# Antibody Fv variants against a Strongyloidea laminin G domain protein

The target was a laminin G domain protein from Strongyloidea.

Target sequence: MHFSGLSYLEFKNEEHMNQITGDSLNMEINFKLSNSTGDDGLPKTQLLAFSGENGISGDFFRLLITQDREIQVMMNLGSGLVSLTHPSKLITSRWTRVEIVRKRRQVTLSVNDATPITTIAPGDSEQLNVYKGLFIGGMPPDSQHLDGFRGCIESIALGTVLLDHPKQATNAINIQDCDL

Starting Fv, numbered sequentially along each of VH and VL: VH: DVQLQESGPSLVKPSQTLSLTCSVTGDSIDDEPESWIRKFPGNRLEYMGYVFGEGDKDYNPSLKSRISITRDTSKNQYYLDLNSVTTEDTATYYCANYQLQYWGQGTLVTVSA VL: DIVLTQSPATLSVTPGNSVSLSCRASQSLRGNIHWYQQKSHESPRLLIKFSKFLVSGIPSRFSGSGSGTDFTLSINSVETEDFGMYFCQQSFDSDNTFGGGTKLEIK

Co-folded model of the target and the binder:
Amino acid sequence: MHFSGLSYLEFKNEEHMNQITGDSLNMEINFKLSNSTGDDGLPKTQLLAFSGENGISGDFFRLLITQDREIQVMMNLGSGLVSLTHPSKLITSRWTRVEIVRKRRQVTLSVNDATPITTIAPGDSEQLNVYKGLFIGGMPPDSQHLDGFRGCIESIALGTVLLDHPKQATNAINIQDCDL
Amino acid sequence: DVQLQESGPSLVKPSQTLSLTCSVTGDSIDDEPESWIRKFPGNRLEYMGYVFGEGDKDYNPSLKSRISITRDTSKNQYYLDLNSVTTEDTATYYCANYQLQYWGQGTLVTVSA
Amino acid sequence: DIVLTQSPATLSVTPGNSVSLSCRASQSLRGNIHWYQQKSHESPRLLIKFSKFLVSGIPSRFSGSGSGTDFTLSINSVETEDFGMYFCQQSFDSDNTFGGGTKLEIK
Repeated sequence: MHFSGLSYLEFKNEEHMNQITGDSLNMEINFKLSNSTGDDGLPKTQLLAFSGENGISGDFFRLLITQDREIQVMMNLGSGLVSLTHPSKLITSRWTRVEIVRKRRQVTLSVNDATPITTIAPGDSEQLNVYKGLFIGGMPPDSQHLDGFRGCIESIALGTVLLDHPKQATNAINIQDCDL
Repeated sequence: DVQLQESGPSLVKPSQTLSLTCSVTGDSIDDEPESWIRKFPGNRLEYMGYVFGEGDKDYNPSLKSRISITRDTSKNQYYLDLNSVTTEDTATYYCANYQLQYWGQGTLVTVSA
Repeated sequence: DIVLTQSPATLSVTPGNSVSLSCRASQSLRGNIHWYQQKSHESPRLLIKFSKFLVSGIPSRFSGSGSGTDFTLSINSVETEDFGMYFCQQSFDSDNTFGGGTKLEIK
């Protein structure tokens, strides 16, 4: 699935949302970052995934590529911010595997075969309460502050569910095939 | 590149409020939590707290009754207010991103009568 | 509360020799420790993330190791530009606690 920077997938079905809500999350995303830059020729932060009830206020989950080409996951379970940025630099035009595993308050971020990094969510909250949907690669223009992802996503594994085709999404905007 | 710059008064009287501004260029403050850190005479660093989103804040417990960190995304700025200062609050104040990778130059604030 | 204890407080070294700086945590950090250098009149500079990952642009003579509660920053063949303060910092919880620092000075 090719993402142009103006592309996104939206998943609203209970089947998909049940894989990310509650006391655990296991997401694996396989993607290839494009060798393109933003409008000013500088690297830009790109959105890979987002789910939140009121933007970043309250419970949310956000996965992004920083301008330094590092993977960052953020979330709030209701008692404060979790933020992990993995030190591995992404290589453009190469496939990258990212895995996010949360078990209650413990969050682990893995990038390819590099040593995983782990943290503990603050406070007593142990559940992610997100119900409005999951966005992949971008969001609608009126909801998005960050650039959309530019590159290819091969697959997203959400717990036991594999997402590898735009027809599985509630909405698929500006998605094309990647030439393999 | 992200660049951060602190600004504000270099001298504050005891019992007043210390107010500092951090200006960010090269990225939006909506992307990541922004932090304040201070360095005391004698080279001790203290993490003061962060702000993120509309309600995600966490303050060092020792400062919690006196500190406020706020933001203005339209100006790409965030702010430190420290109330009821004493001479023990004399320090160099830094703003930084949450990973503490990008730091401002620091601003020395002296609390003196 | 997580406490980071750095030792020694001051380390004197002749350029060309190698050194190790210690950071001990009051509880297991699972590698969530970072190392900074601060020279006079400069902002802190991140050297090592997550115990062992060298930051881009930092010389390869710097390395980090350790696990659990005991962490080490090593400088192989100290250069004159390396003198200054060194701090460890934890991000295992949101307190983001710093150690007390080690001053590296010329012998």

All structures and effects on binding described here came from computational prediction, not from laboratory measurement.

## Glutamate in place of VH Tyr102

VH Tyr102, in CDR-H3, hydrogen-bonded to target Asp68. The predicted verdict on glutamate here was that it strongly destabilized binding, so the starting design remained the incumbent, the best so far. The variant had no reliable pose. Glutamate probably put a repelling charge where the tyrosine hydroxyl had donated a hydrogen bond.

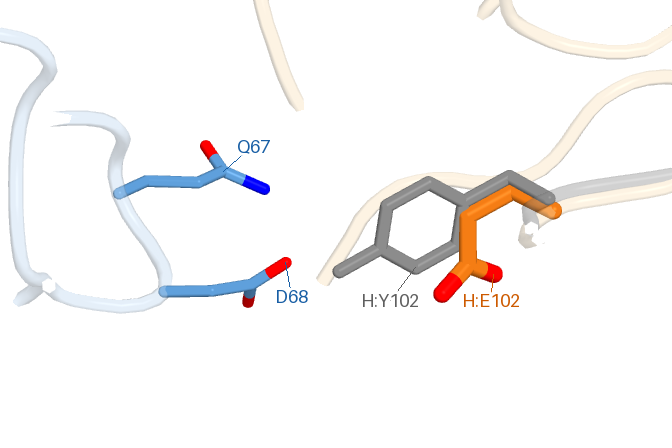
Glutamate in place of VH Tyr102, laid onto the earlier pose near target Gln67 and Asp68, with the old side chain gray, the new one orange and target residues blue. Throughout, dashed lines are the polar contacts of just the one model drawn; the text goes by what most predictions agree on, which may be fewer bonds.

## Leucine in place of VL Phe92

VL Phe92, in CDR-L3, packed against target Ile120 and made a backbone hydrogen bond to target Thr119. Introduced into this binder, leucine was a predicted improvement and was carried forward. The backbone bond survived, the Ile120 packing went, and VL Phe53 gained contact with target His86. A smaller nonpolar side chain may have let VL settle more comfortably.

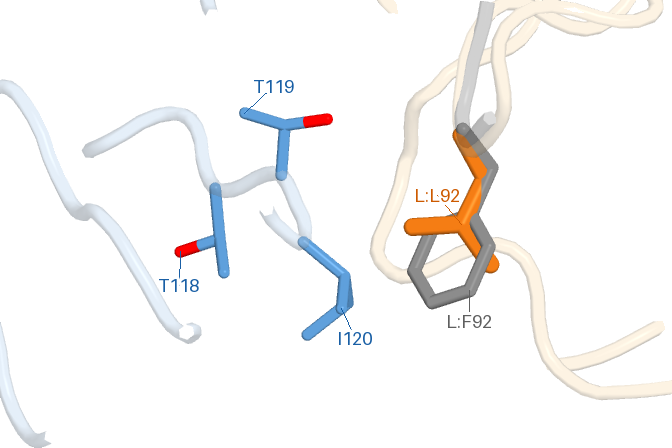
Leucine in place of VL Phe92, with target Thr118, Thr119 and Ile120.

## Aspartate in place of VH Gly55

VH Gly55, in CDR-H2, had no consistent contact with the target. Against the incumbent, aspartate was computed to be about equivalent and was not kept. It only grazed target Ser57, apparently too little to matter.

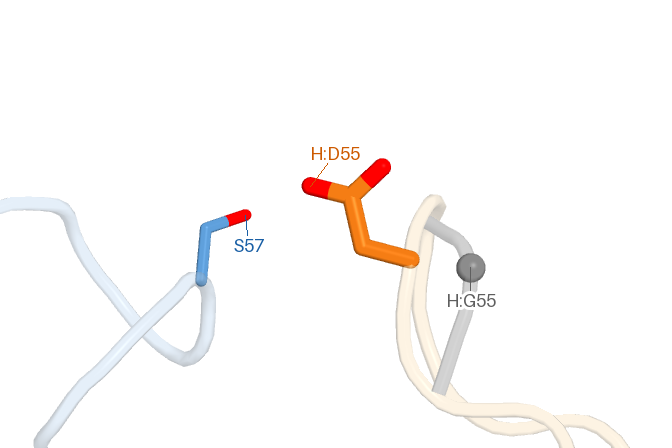
Aspartate in place of VH Gly55, with target Ser57.

## Arginine in place of VH Phe52

VH Phe52, in CDR-H2, lay against target Ile56, Phe60, Met74 and Leu81. Arginine was predicted to destabilize binding severely and was discarded. No dependable pose emerged. This hydrophobic patch probably offered nothing to offset the cost of burying a charge.

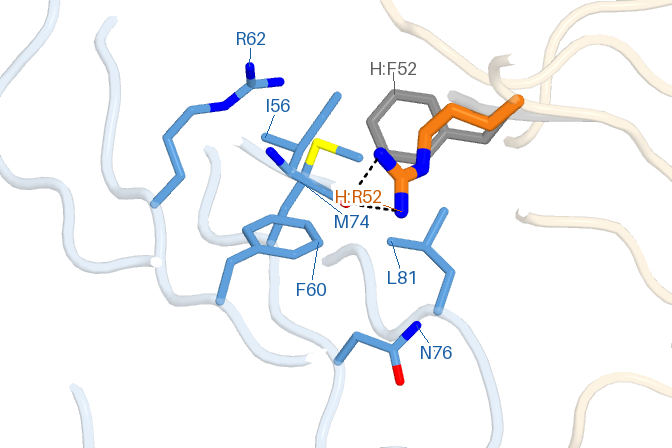
Arginine in place of VH Phe52, with target Ile56, Phe60, Arg62, Met74, Asn76 and Leu81.

## Proline, methionine and tyrosine in place of VH Glu32, Phe52 and Asp56

Proline replaced VH Glu32 in CDR-H1, which brushed target Gln72. Methionine replaced VH Phe52 on the hydrophobic patch, and tyrosine replaced VH Asp56, then hydrogen-bonded to the backbone of target Leu81. Together they were a large predicted setback, and the incumbent stood. The variant could not be placed with confidence. Proline may have distorted its loop, or methionine filled the patch poorly, but no change could be blamed individually.

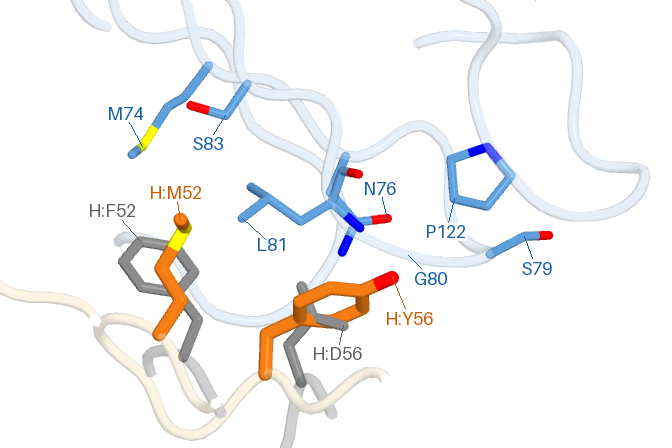
Methionine and tyrosine in place of VH Phe52 and Asp56, laid onto the earlier pose near target Met74, Asn76 and Leu81.

## Arginine in place of VH Tyr50

VH Tyr50, in CDR-H2, packed against target Leu81. Compared with the incumbent, arginine was modelled as far worse and was dropped. Its pose was unresolved. As at VH position 52, a charged group was probably a poor substitute for an aromatic ring against this leucine.

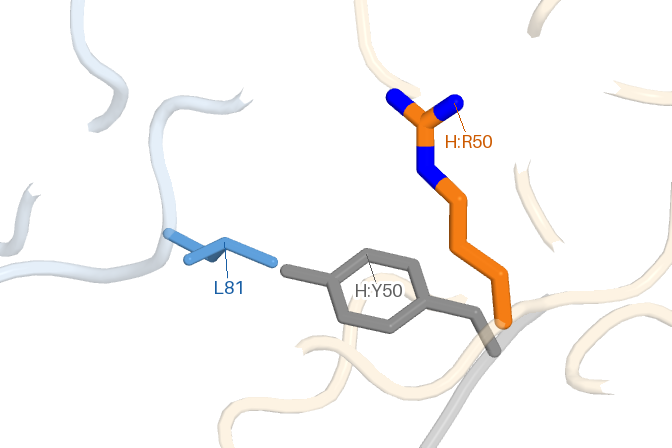
Arginine in place of VH Tyr50, laid onto the earlier pose beside target Leu81.

## Histidine in place of VL Leu92

VL Leu92 bonded to target Thr119 through its backbone. The computed verdict on histidine was a large loss of binding, and leucine stayed. No trustworthy pose was found. Histidine could in principle make the same backbone bond, so its polar ring was the likelier problem.

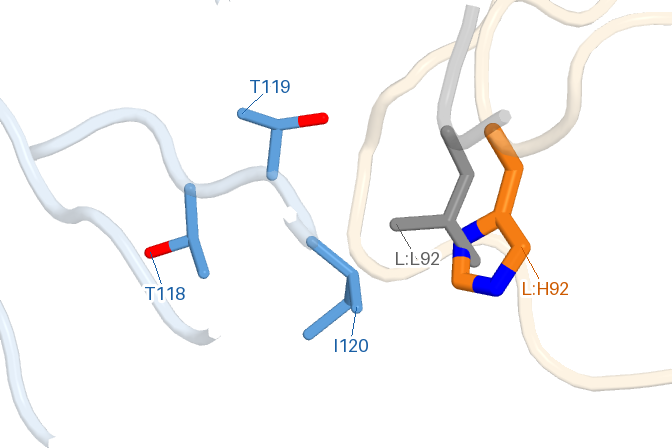
Histidine in place of VL Leu92, laid onto the earlier pose near target Thr118, Thr119 and Ile120.

## Glutamine in place of VL Leu92

Glutamine was next tried at the same backbone link to target Thr119. It was a major predicted setback and was not adopted. The pose was again uncertain. With phenylalanine workable, leucine better and both polar replacements poor, this position near target Ile120 appeared to prefer a nonpolar side chain.

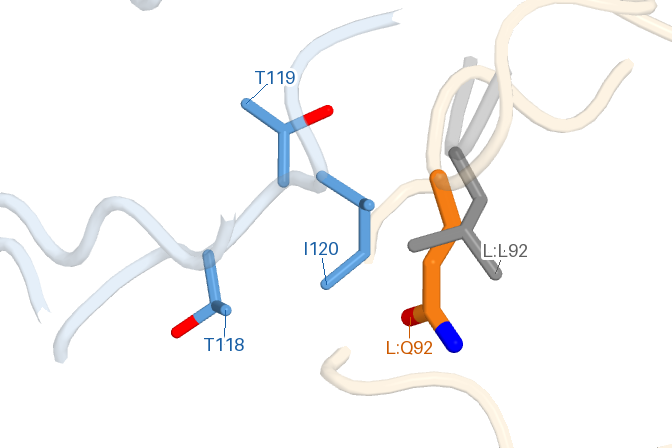
Glutamine in place of VL Leu92, with target Thr118, Thr119 and Ile120.

## Glycine, threonine and glycine in place of VH Tyr98, VH Gln99 and VL Arg30

In CDR-H3, glycine replaced VH Tyr98, which rested on target Ser83, and threonine replaced VH Gln99, which skimmed target Gln72, Ser83 and Thr85. In CDR-L1, glycine replaced VL Arg30, which hydrogen-bonded to target Gln106 and packed against Ile120. The variant was computed to be far worse than the incumbent and was set aside. It lacked a credible pose. The glycines removed contacting side chains and may have loosened both loops, though the effects could not be separated.

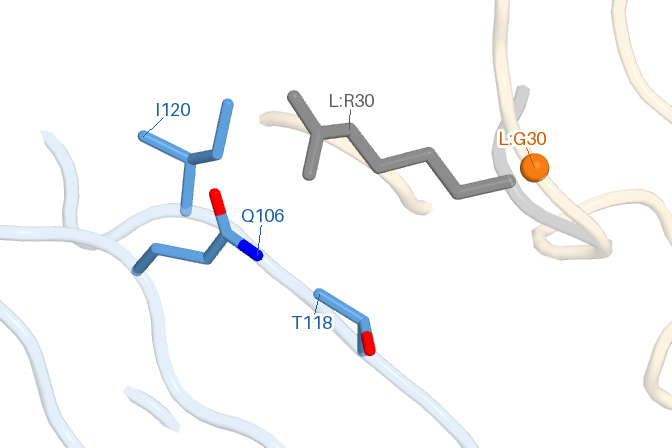
Glycine in place of VL Arg30, with target Gln106, Thr118 and Ile120.

## Aspartate, glutamate and tyrosine in place of VH Glu54, VH Gln99 and VL Phe53

Aspartate replaced VH Glu54, which grazed target Ser57, and glutamate replaced the lightly engaged VH Gln99. Tyrosine replaced VL Phe53, a CDR-L2 residue lying against target His86, Pro87 and Thr115. The combination was predicted to be strongly destabilizing and was rejected.

VH Asp54 had no lasting contact, while VH Glu99 hydrogen-bonded to target Ser83 and Thr85. VL Tyr53 still lay against His86 and Pro87 but exchanged its Thr115 packing for a bond to that residue's backbone. VH Asp1 also came close to target Asp68. That repulsion and the burial of polar groups may have outweighed the new bonds.

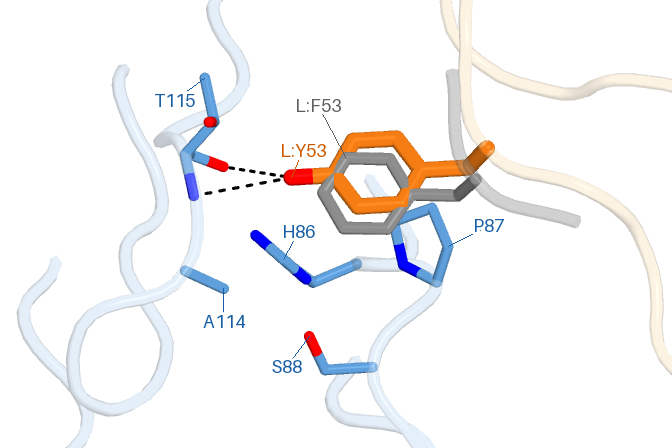
Tyrosine in place of VL Phe53, with target His86, Pro87 and Thr115.

## Asparagine in place of VH Asp27

VH Asp27, in CDR-H1, made only glancing contact with target Gln67. Introduced into this binder, asparagine was a large predicted improvement and gave a new incumbent. It packed against Gln67. Across the interface, the VL Ser91 backbone bonded to target Thr119, while VL Leu92 packed against Thr119 and formed a backbone-to-backbone hydrogen bond with target Ile120. Removing a negative charge near target Asp68 plausibly let the whole Fv seat better.

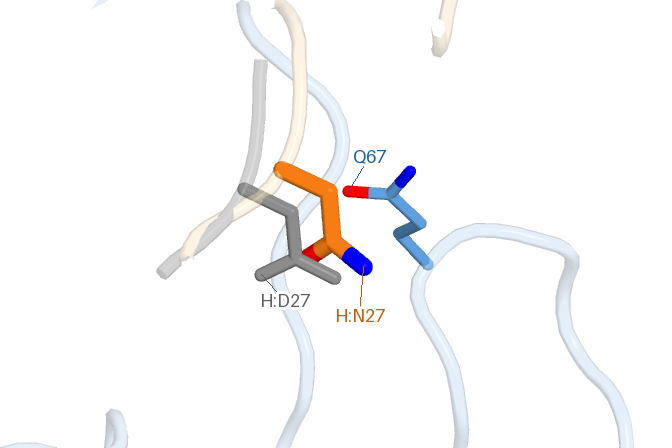
Asparagine in place of VH Asp27, with target Gln67.

## Asparagine in place of VH Asp31, Asp56 and Tyr98

VH Asp31, in CDR-H1, held target Arg62 by a salt bridge and a backbone hydrogen bond, and packed against target Leu146. VH Asp56 by now only brushed target Asn76, Gly80 and Leu81, and VH Tyr98 rested on target Ser83. With asparagine at all three, predicted binding was about equivalent, and the incumbent was retained.

VH Asn31 kept only the backbone bond, and VH Asn98 scarcely reached Ser83. VH Asn56 hydrogen-bonded to target Asn76 and the Ile56 backbone. VH Phe52 lost target Phe60, and VL Ser91 and Leu92 lost their bonds to target Thr119. Gains and losses seemingly cancelled.

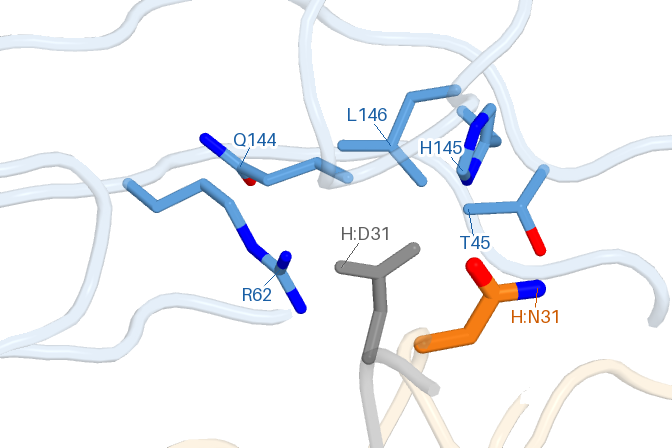
Asparagine in place of VH Asp31, with target Arg62, His145 and Leu146.

## Tyrosine in place of VL Phe53

This time tyrosine alone replaced VL Phe53 against target His86, Pro87 and Thr115. The predicted verdict was destabilizing, so phenylalanine stayed. Tyrosine bonded to the Thr115 backbone but packed only against Pro87. VL Lys49, Phe50 and Lys52 also lost their packing with target Pro87, Leu84 and Thr115, respectively. Accommodating the hydroxyl probably shifted this whole stretch of VL.

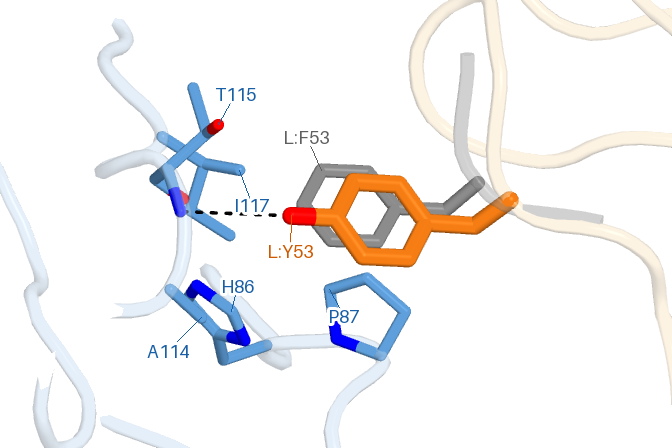
Tyrosine in place of VL Phe53, with target His86, Pro87, Thr115 and Ile117.

## Glutamate in place of VH Gln99

VH Gln99 still only skimmed target Gln72, Ser83 and Thr85. On its own, glutamate was a predicted setback and was not kept. It again hydrogen-bonded to Ser83 and Thr85, but VL Ser91 and Leu92 lost their hold on target Thr119. The local bonds apparently did not repay that loss and the cost of stripping water from a carboxylate.

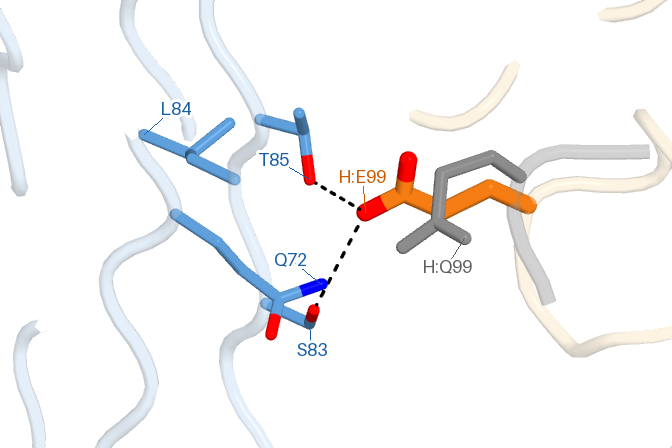
Glutamate in place of VH Gln99, with target Gln72, Ser83, Leu84 and Thr85.

## Arginine in place of VL Asn32

VL Asn32, in CDR-L1, hydrogen-bonded to the backbone of target Thr118. Against the incumbent, arginine was computed to be far worse and was abandoned. It yielded no convincing pose. The long, charged side chain probably could not fit where a short amide had met the target strand.

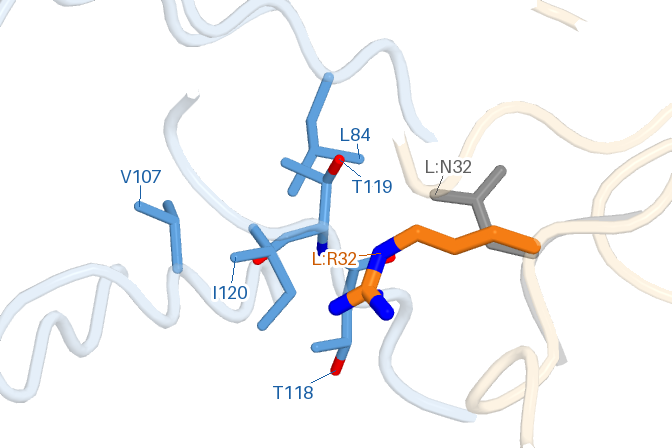
Arginine in place of VL Asn32, laid onto the earlier pose near target Leu84, Val107, Thr118 and Ile120.

## Aspartate, asparagine and leucine in place of VH Gly55, VH Asp56 and VL Gly31

Aspartate replaced VH Gly55 and leucine replaced VL Gly31 in CDR-L1; neither glycine had a regular target contact. Asparagine replaced VH Asp56, which brushed target Asn76, Gly80 and Leu81. The variant was predicted to stabilize binding and became the incumbent.

VH Asp55 hydrogen-bonded to the target Gly58 backbone, and VH Asn56 to target Asn76 and the Ile56 backbone. VL Leu31 grazed target Thr115 and Pro116. VH Phe52 lost its contact with target Phe60, and VL Lys52 and Ser91 lost their bonds to target Thr115 and Thr119, respectively. Aspartate at VH 55 had been neutral alone in an earlier design, so the VH changes may have cooperated, but none of the three could be credited separately.

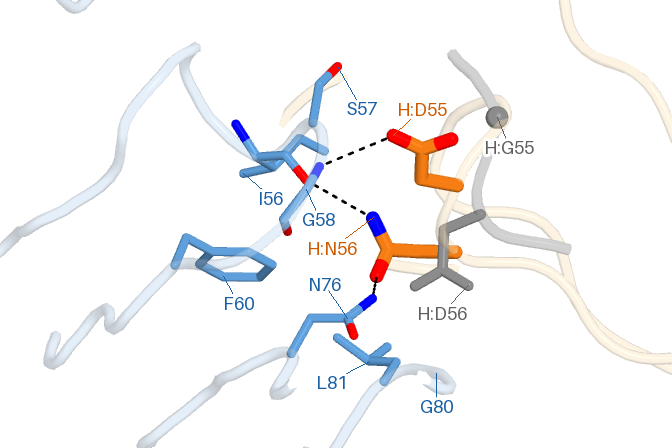
Aspartate and asparagine in place of VH Gly55 and Asp56, with target Ile56, Ser57, Gly58 and Asn76.

## Tyrosine in place of VH Asn56

VH Asn56 bonded to target Asn76 and the Ile56 backbone. Introduced here, tyrosine was a neutral change for predicted binding, and asparagine stayed. Tyrosine kept both bonds, added one to the target Gly58 backbone, and packed against target Ile56, Phe60, Asn76 and Leu81, while VH Asp31 lost target Leu146. The contacts did not clearly explain why this richer packing brought no gain.

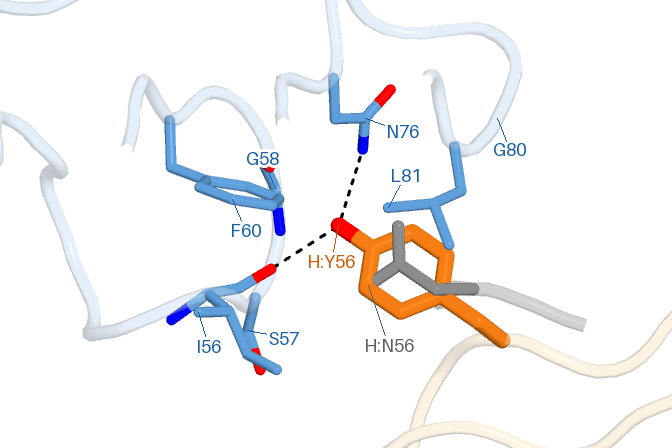
Tyrosine in place of VH Asn56, with target Ile56, Gly58, Phe60, Asn76 and Leu81.

## The resulting design and the target's preferences

The best design carried VH Asn27, Asp55 and Asn56 with VL Leu31 and Leu92. It had a confidently modelled interface and was predicted to bind far better than the start.

Final sequence: VH: DVQLQESGPSLVKPSQTLSLTCSVTGNSIDDEPESWIRKFPGNRLEYMGYVFGEDNKDYNPSLKSRISITRDTSKNQYYLDLNSVTTEDTATYYCANYQLQYWGQGTLVTVSA VL: DIVLTQSPATLSVTPGNSVSLSCRASQSLRLNIHWYQQKSHESPRLLIKFSKFLVSGIPSRFSGSGSGTDFTLSINSVETEDFGMYFCQQSLDSDNTFGGGTKLEIK

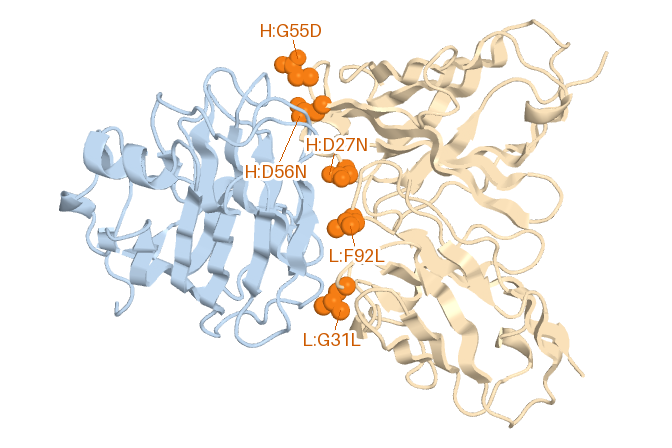
The whole final complex, with the target pale blue, the binder pale orange and side chains that differ from the start as orange spheres.

The predictions favored nonpolar packing in two areas. VH Pro33, Tyr50 and Phe52 together covered target Ile56, Met74 and Leu81, while VL Phe50 and Phe53 covered target Leu84, His86, Pro87, Thr115 and Ile117. Arginine at VH 50 or 52 was strongly disfavored, and even an added hydroxyl at VL 53 was costly.

Around these areas, the favored design matched polar partners closely: VH Tyr102 with target Asp68, VL Asn32 with the target Thr118 backbone, and VH Asp55 and Asn56 with the backbone of target Gly58 and Ile56. VH 56 also accepted tyrosine in that setting. VH Asp31 with target Arg62, VH Tyr98 with target Ser83, VL Arg30 with target Gln106 and VL Lys49 with target Glu70 persisted, though none was tested alone.

The predictions also favored neutral asparagine at VH 27 and nonpolar leucine at VL 92, although neither was among the final model's main contacts. They argued against acidic side chains facing target Gln67 and Asp68, polar ones at VL 92, a long charged one at VL 32, and new hydrogen bonds that came at the expense of existing fit, as with glutamate at VH 99.